# Designing a helical minibinder against a Salibaculum phasin

The target was a phasin domain-containing protein from Salibaculum, possibly a single domain of it. The binding site was a long, mostly helical surface rich in methionines and aromatic residues, with polar side chains in between.

Target sequence: MTKKDKTADDPMGQVSEMMAQWQKMGLGAMNNMGAGWMEAMSDMGSEWLHFVSERVAKDVDFQHKLLHAKSPQDIQKIQSEFFQAAVDDYANETGKMVQLSRKVFEPDKDDG

The starting binder had 76 residues and laid two helices along that surface.

Starting sequence: MTDERRRAFREFLSIMRRAWVGLLRQNQAYYRDYAARTDDPEVQRLIREYIDDTQRFIDIINRGTDEALAIADAAA

This is the structural model for those sequences.
Amino acid sequence: MTKKDKTADDPMGQVSEMMAQWQKMGLGAMNNMGAGWMEAMSDMGSEWLHFVSERVAKDVDFQHKLLHAKSPQDIQKIQSEFFQAAVDDYANETGKMVQLSRKVFEPDKDDG
Amino acid sequence: MTDERRRAFREFLSIMRRAWVGLLRQNQAYYRDYAARTDDPEVQRLIREYIDDTQRFIDIINRGTDEALAIADAAA
């Protein structure tokens, strides 16, 4: 968990630090907040971490393609494809964040 | 109890936003540096366009985060 401390220049270090902060918040919450809230926060954290992992891979792939591009025409094509998929990804993820946020504050204990 | 839940939720979102936007700002910095080293004006134009596109992603994240924070405020 603590292999890298340079979070400003290291995307994976930023993710690791956030996981540690999230675990700290989750452990403190277990004593005071109830299982339903904990489950909702865990779902949100898992969704976000999954998304970040996928986006980092796609961003790295894009940077790799740019470095090997042979012409401005190639760059424009790579950029256009990346942008269109990325807009959809970020819009969908923020929508999921909003829906999961409602779950965090959902009234308790109706059968489910 | 509810105040503690809101505080923890806001803290989590703040961490998520900072990391997410930070990654995108790091990408922008990389591409500004790349553009500063290239001599081809068409490549420079395309890279500036990408930096602007990345700013749009940052704006989407900030808007979505603000909506999520508003849910916590409404639950108060």

All structures and binding effects here were inferred by computation, not observed in experiments. Each trial was built on and compared with the parent sequence, meaning the best design up to that point. Substitutions always refer to the binder.

## Helix 1 and the target's hydrophobic surface

Trial 1 combined F9Y, L23Q and D40E. Binder F9 sat against target M44, S101, V104 and F105, binder L23 against target P11, and loop residue D40 grazed target P72. Under these substitutions, predicted affinity dropped sharply, and no reliable pose emerged. Adding polar groups at two nonpolar contacts may have been costly, though the substitutions could not be judged separately.

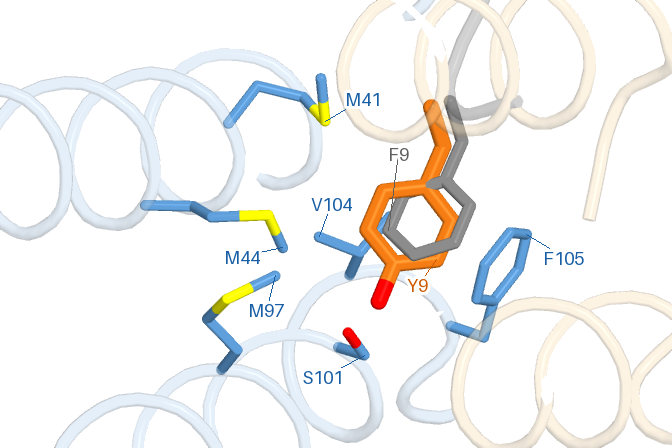
F9Y overlaid on the earlier pose near target M44, S101, V104 and F105, with the old side chain gray, the new one orange and target residues blue. Throughout, dashed lines are the polar contacts of just the one model drawn; the text counts only contacts that most of the models share.

Trial 2 made E11G, at a helix 1 glutamate that leaned on target M25. It weakened predicted binding. Glycine hardly reached M25, and binder Q26 lost its packing and hydrogen bond with target D9. Besides offering less surface, glycine probably made the helix less stable.

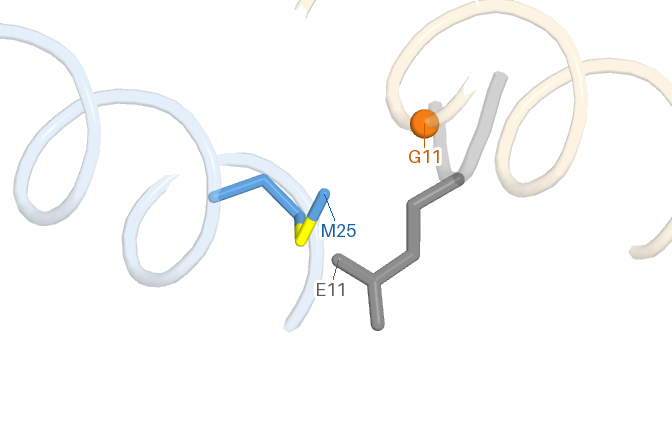
E11G beside target M25.

Trial 3 tried F9M, L23V and I60M. The old residues met the target's M44/F105 patch, P11 and Y90, respectively. The model said the interface became much weaker, and it could not place the binder confidently. All three replacements were hydrophobic, which suggested that shape mattered too: methionine lacks a flat ring, and valine is shorter than leucine.

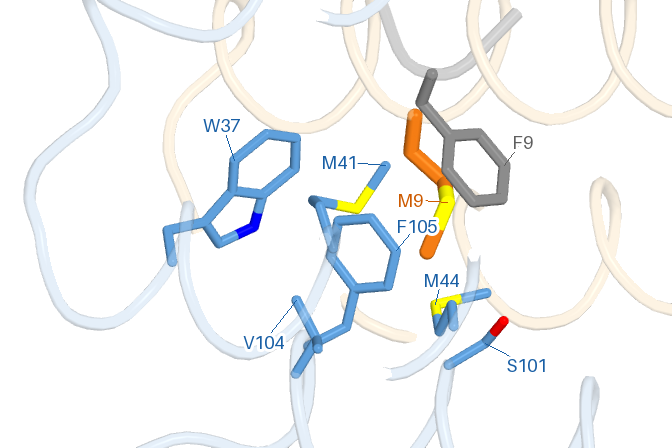
F9M among target W37, M41, M44, S101, V104 and F105.

Trial 4 brought F9Q, I15M and R56V. Binder F9 occupied that same patch, I15 touched target M18 and Q21, and R56 brushed target F83. The computed verdict was strongly detrimental, with no dependable pose. Every variant lacking F9 had fared badly, consistent with a preference for a nonpolar ring there, but each carried other substitutions as well.

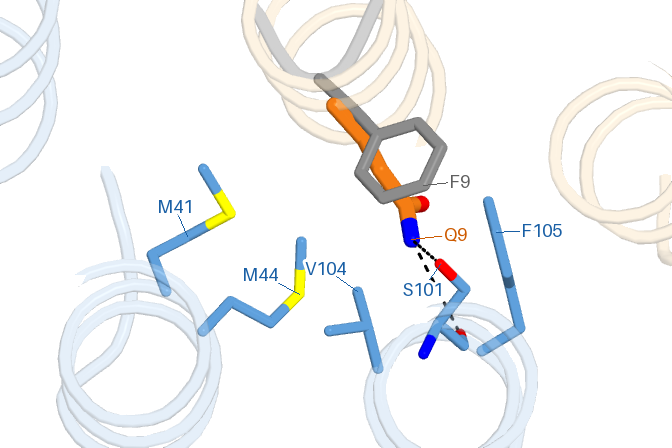
F9Q near target M41, M44, S101, V104 and F105.

## Contacts along both helices

Trial 5 made M16F, E42M and V43N. Binder M16 lay against target W48 and M97, while E42 and V43 opened helix 2 beside target P72, with V43 also reaching I75. Versus the parent sequence, the variant was predicted to bind worse, and its pose was uncertain. A rigid ring might have crowded W48, or asparagine might have suited the nonpolar P72/I75 surface poorly.

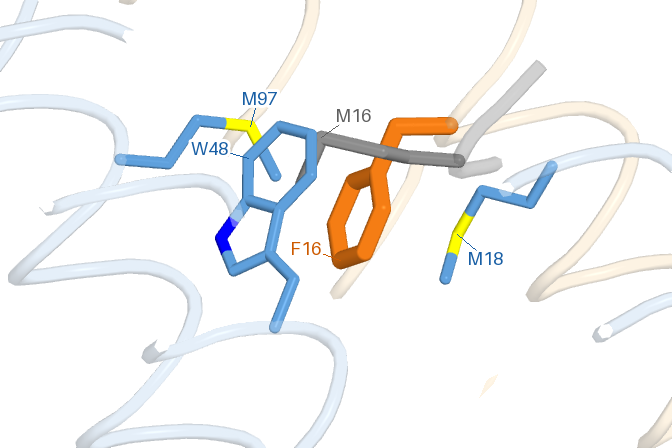
M16F near target M18, W48 and M97.

Trial 6 combined E11A, L23Q and I60Y, at binder positions touching target M25, P11 and Y90, respectively. Modelled affinity fell steeply, and no convincing complex formed. L23Q was shared with trial 1, making a polar side chain near P11 a suspect, although the bulk of tyrosine at position 60 was another.

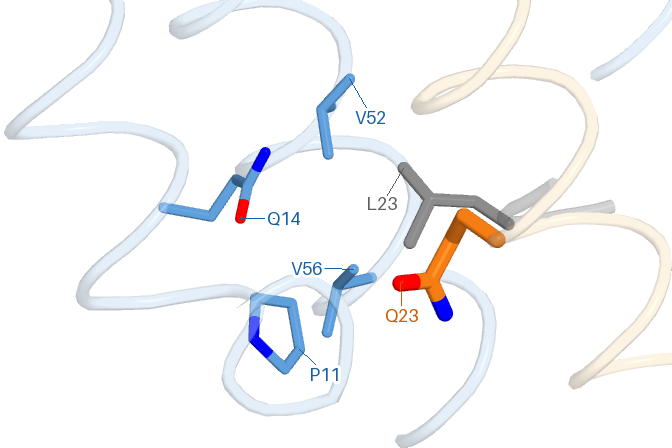
L23Q near target P11, Q14, V52 and V56.

Trial 7 tried R5I, L13E and D53N. Binder R5 hydrogen-bonded to the backbone of target M33 and rested on M33 and W37. Binder L13 skimmed target M97, and D53 touched target F83. The set greatly weakened predicted binding and left the pose unresolved. Isoleucine could not supply arginine's hydrogen bond, and glutamate put a charge near a methionine, but neither effect was isolated.

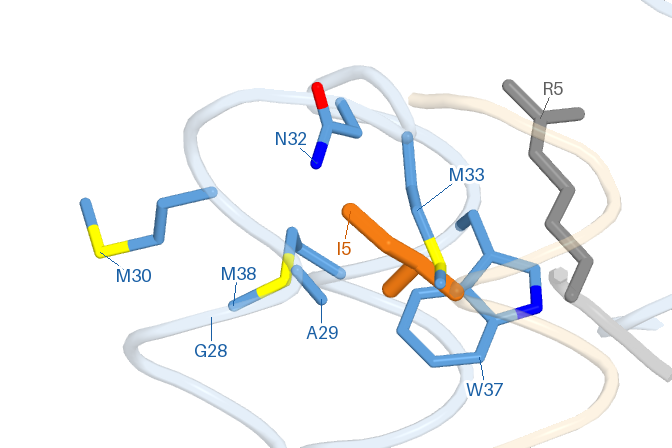
R5I overlaid on the earlier pose near target N32, M33, W37 and M38.

## Helix 2 and its surroundings

Trial 8 made T54L, at a helix 2 position with no consistent target contact. The model said this strengthened the interface, and it became the parent sequence. Leucine had no consistent contact either. Elsewhere, binder F9 traded target M44 for L100, and binder A68 gained contact with target V98 and a backbone hydrogen bond to S101. Binder E11 and A19 lost target M25 and M18, respectively. Leucine favors helices more than threonine does, so the benefit may have come through the binder's own structure.

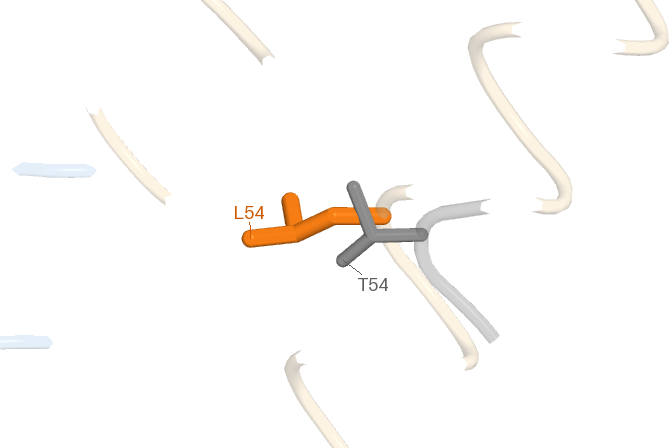
T54L, with no target residue close enough to draw.

Trial 9 made E42Y, where the glutamate rested on target P72. The prediction came back detrimental. Tyrosine still met P72 and binder E11 regained target M25, but binder Y30, Y31 and V43 lost target Q63, F62 and I75, respectively. Aromatic rings often stack well on proline, yet this one seemed to disturb the neighboring packing.

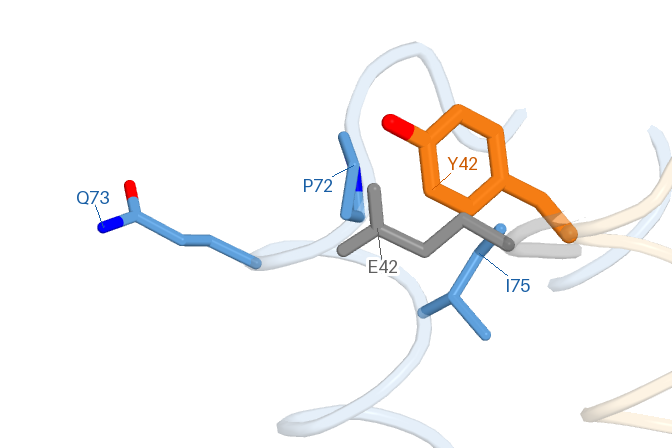
E42Y near target P72, Q73 and I75.

Trial 10 combined A19Q, R56L and I71Y. Binder A19 sat against target W48, R56 had no lasting contact, and I71 met target S101 and R102. Compared with the parent sequence, expected binding was far worse, with no trustworthy pose. Both contacting residues grew larger, so crowding was a plausible cause.

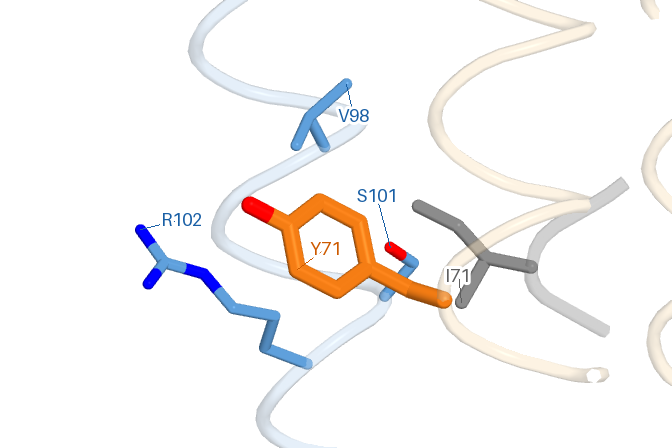
I71Y near target V98, S101 and R102.

## Around target W48 and F82

Trial 11 made R5Q, M16I and W20D. Binder R5 held target M33 and W37, M16 touched target W48 and M97, and W20 spread across target W48, F51, E93, T94 and M97. Under these substitutions predicted affinity rose, and all three were carried forward. Binder Q5 kept W37 but lost the hydrogen bond to M33, I16 kept both partners, and binder M1 gained W37. Binder D20 gave up the broad packing for a hydrogen bond to W48. A short carboxylate can accept a bond from tryptophan's ring NH, which may have suited this spot, though the credit belonged to the set.

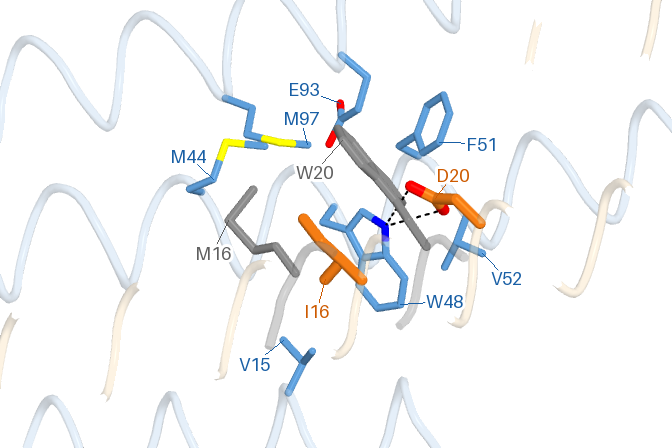
W20D and M16I near target M44, W48, F51, E93 and M97.

Trial 12 tried D20E, L46M and I71M. Binder D20 bonded to target W48. Binder L46 lay on target P72, I75 and Q76, with a backbone hydrogen bond to Q79, and I71 met target S101, R102 and E106. The set severely weakened modelled binding, and no pose was reliable. Glutamate's extra carbon may have misplaced the carboxylate, or flexible methionines may have fitted less snugly than branched side chains.

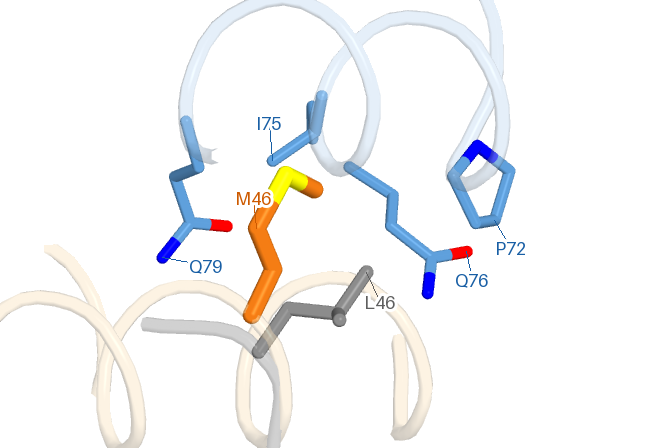
L46M overlaid on the earlier pose near target P72, I75, Q76 and Q79.

Trial 13 combined L13M, I15L and Y50W. Binder L13 touched target M97, I15 by then only grazed target M18, and Y50 sat against target F62, Q79 and F82. The model said the interface strengthened, so this became the parent sequence. Binder W50 added target F83, L15 settled against target M18 and Q21, and M13 lightly touched target M44 and M97. Binder R6 lost target F105. The larger ring plausibly covered the phenylalanine cluster better, although leucine's fit could also have contributed.

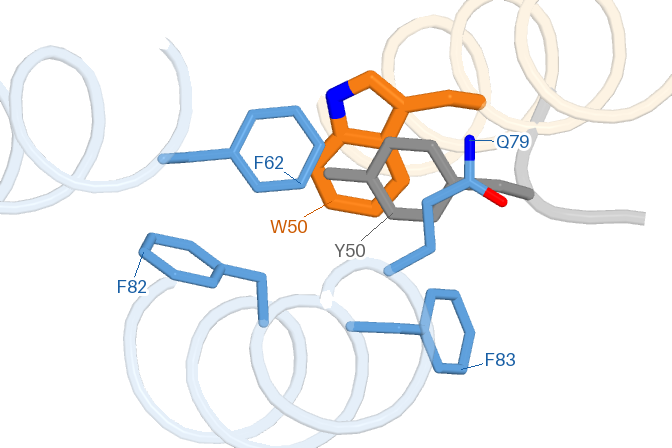
Y50W among target F62, Q79, F82 and F83.

## Polar contacts and the aromatic patch

Trial 14 made N27K, at a helix 1 asparagine that hydrogen-bonded to target D59 and Q63. The computed verdict was detrimental. Lysine formed a salt bridge with D59, and binder W50 gained target L66 and a hydrogen bond to Q79. However, the bond to Q63 disappeared, binder Y30 and Y31 lost Q63, and Y31 also lost target F62. A compact amide that both donates and accepts hydrogen bonds apparently fitted better than a long, charged side chain.

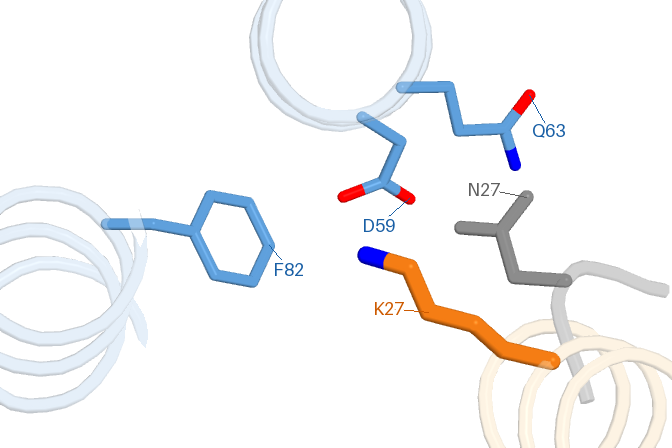
N27K near target D59, Q63 and F82.

Trial 15 made E67Y, where the helix 2 glutamate touched target V98 and formed a salt bridge with R102. Against the parent sequence, it was predicted to bind far worse, and no confident placement was found. Losing the charge pair, adding a bulky ring, or both probably explained the drop.

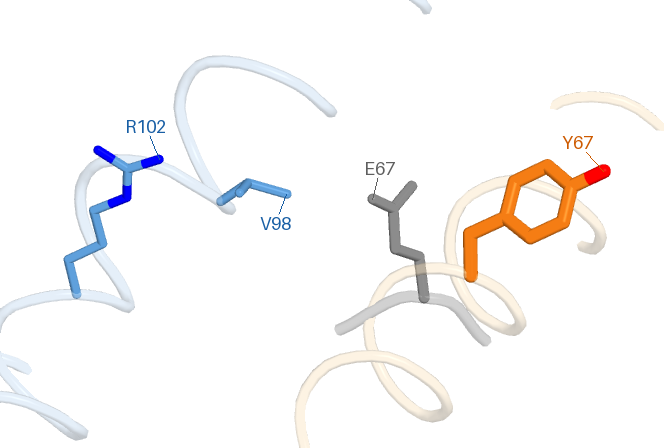
E67Y beside target V98 and R102.

Trial 16 combined L23G, W50Y and F57M. Binder L23 touched target P11 and V56, W50 covered target F62, Q79, F82 and F83, and F57 met target F83, A86, V87 and Y90. Predicted affinity held roughly steady, and the parent sequence stayed. Binder G23 had no stable contact, Y50 kept only F62 and F82, and M57 lost F83. Binder L46 and I60 lost target P72 and Y90, respectively, while binder E4 and A8 gained target M25. These contacts did not readily explain the tie, but it suggested that L23 and W50 were not indispensable.

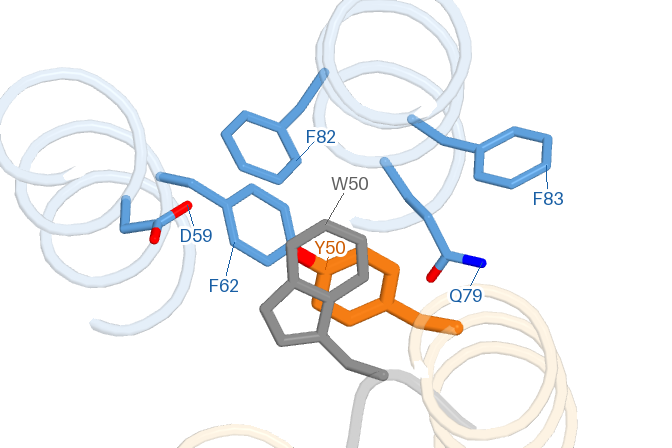
W50Y near target D59, F62, Q79, F82 and F83.

## The whole interface

The best design came from trial 13 and carried R5Q, L13M, I15L, M16I, W20D, Y50W and T54L. It was predicted to bind far better than the start, with a confidently modelled interface.

Final sequence: MTDEQRRAFREFMSLIRRADVGLLRQNQAYYRDYAARTDDPEVQRLIREWIDDLQRFIDIINRGTDEALAIADAAA

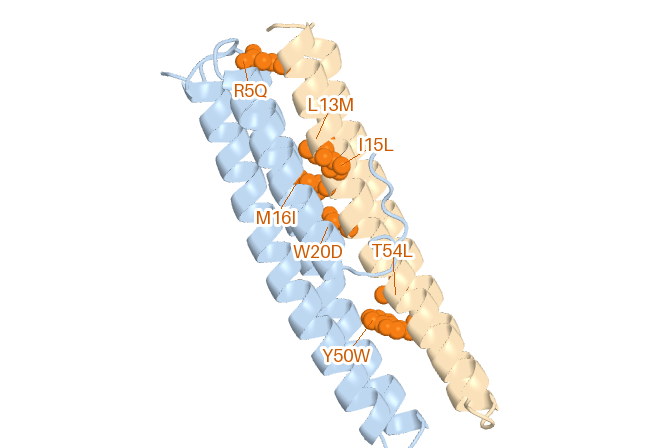
The final complex, with the target pale blue, the binder pale orange and side chains that differ from the start as orange spheres.

The predictions favored an extended hydrophobic face. On binder helix 1, that meant phenylalanine at 9 against target M44 and F105, the unvaried F12 against target W22 and M41, and aliphatic residues at 15 and 16 near target M18 and W48. On helix 2, it meant branched side chains at 43, 46 and 71, an aromatic at 50 against target F62 and F82, and a sizable nonpolar residue at 57 beside target Y90. Much of this evidence came from combined substitutions.

They also favored specific polar partners: binder N27 for target D59 and Q63, E67 for target R102 and, less certainly, D20 for target W48. Leucine was preferred to threonine at binder position 54, away from the target. The clearest things to avoid were glycine at 11, lysine at 27 and tyrosine at 42 or 67, each predicted to weaken binding on its own. Replacing F9 or making position 23 polar also looked risky, though neither was tested alone.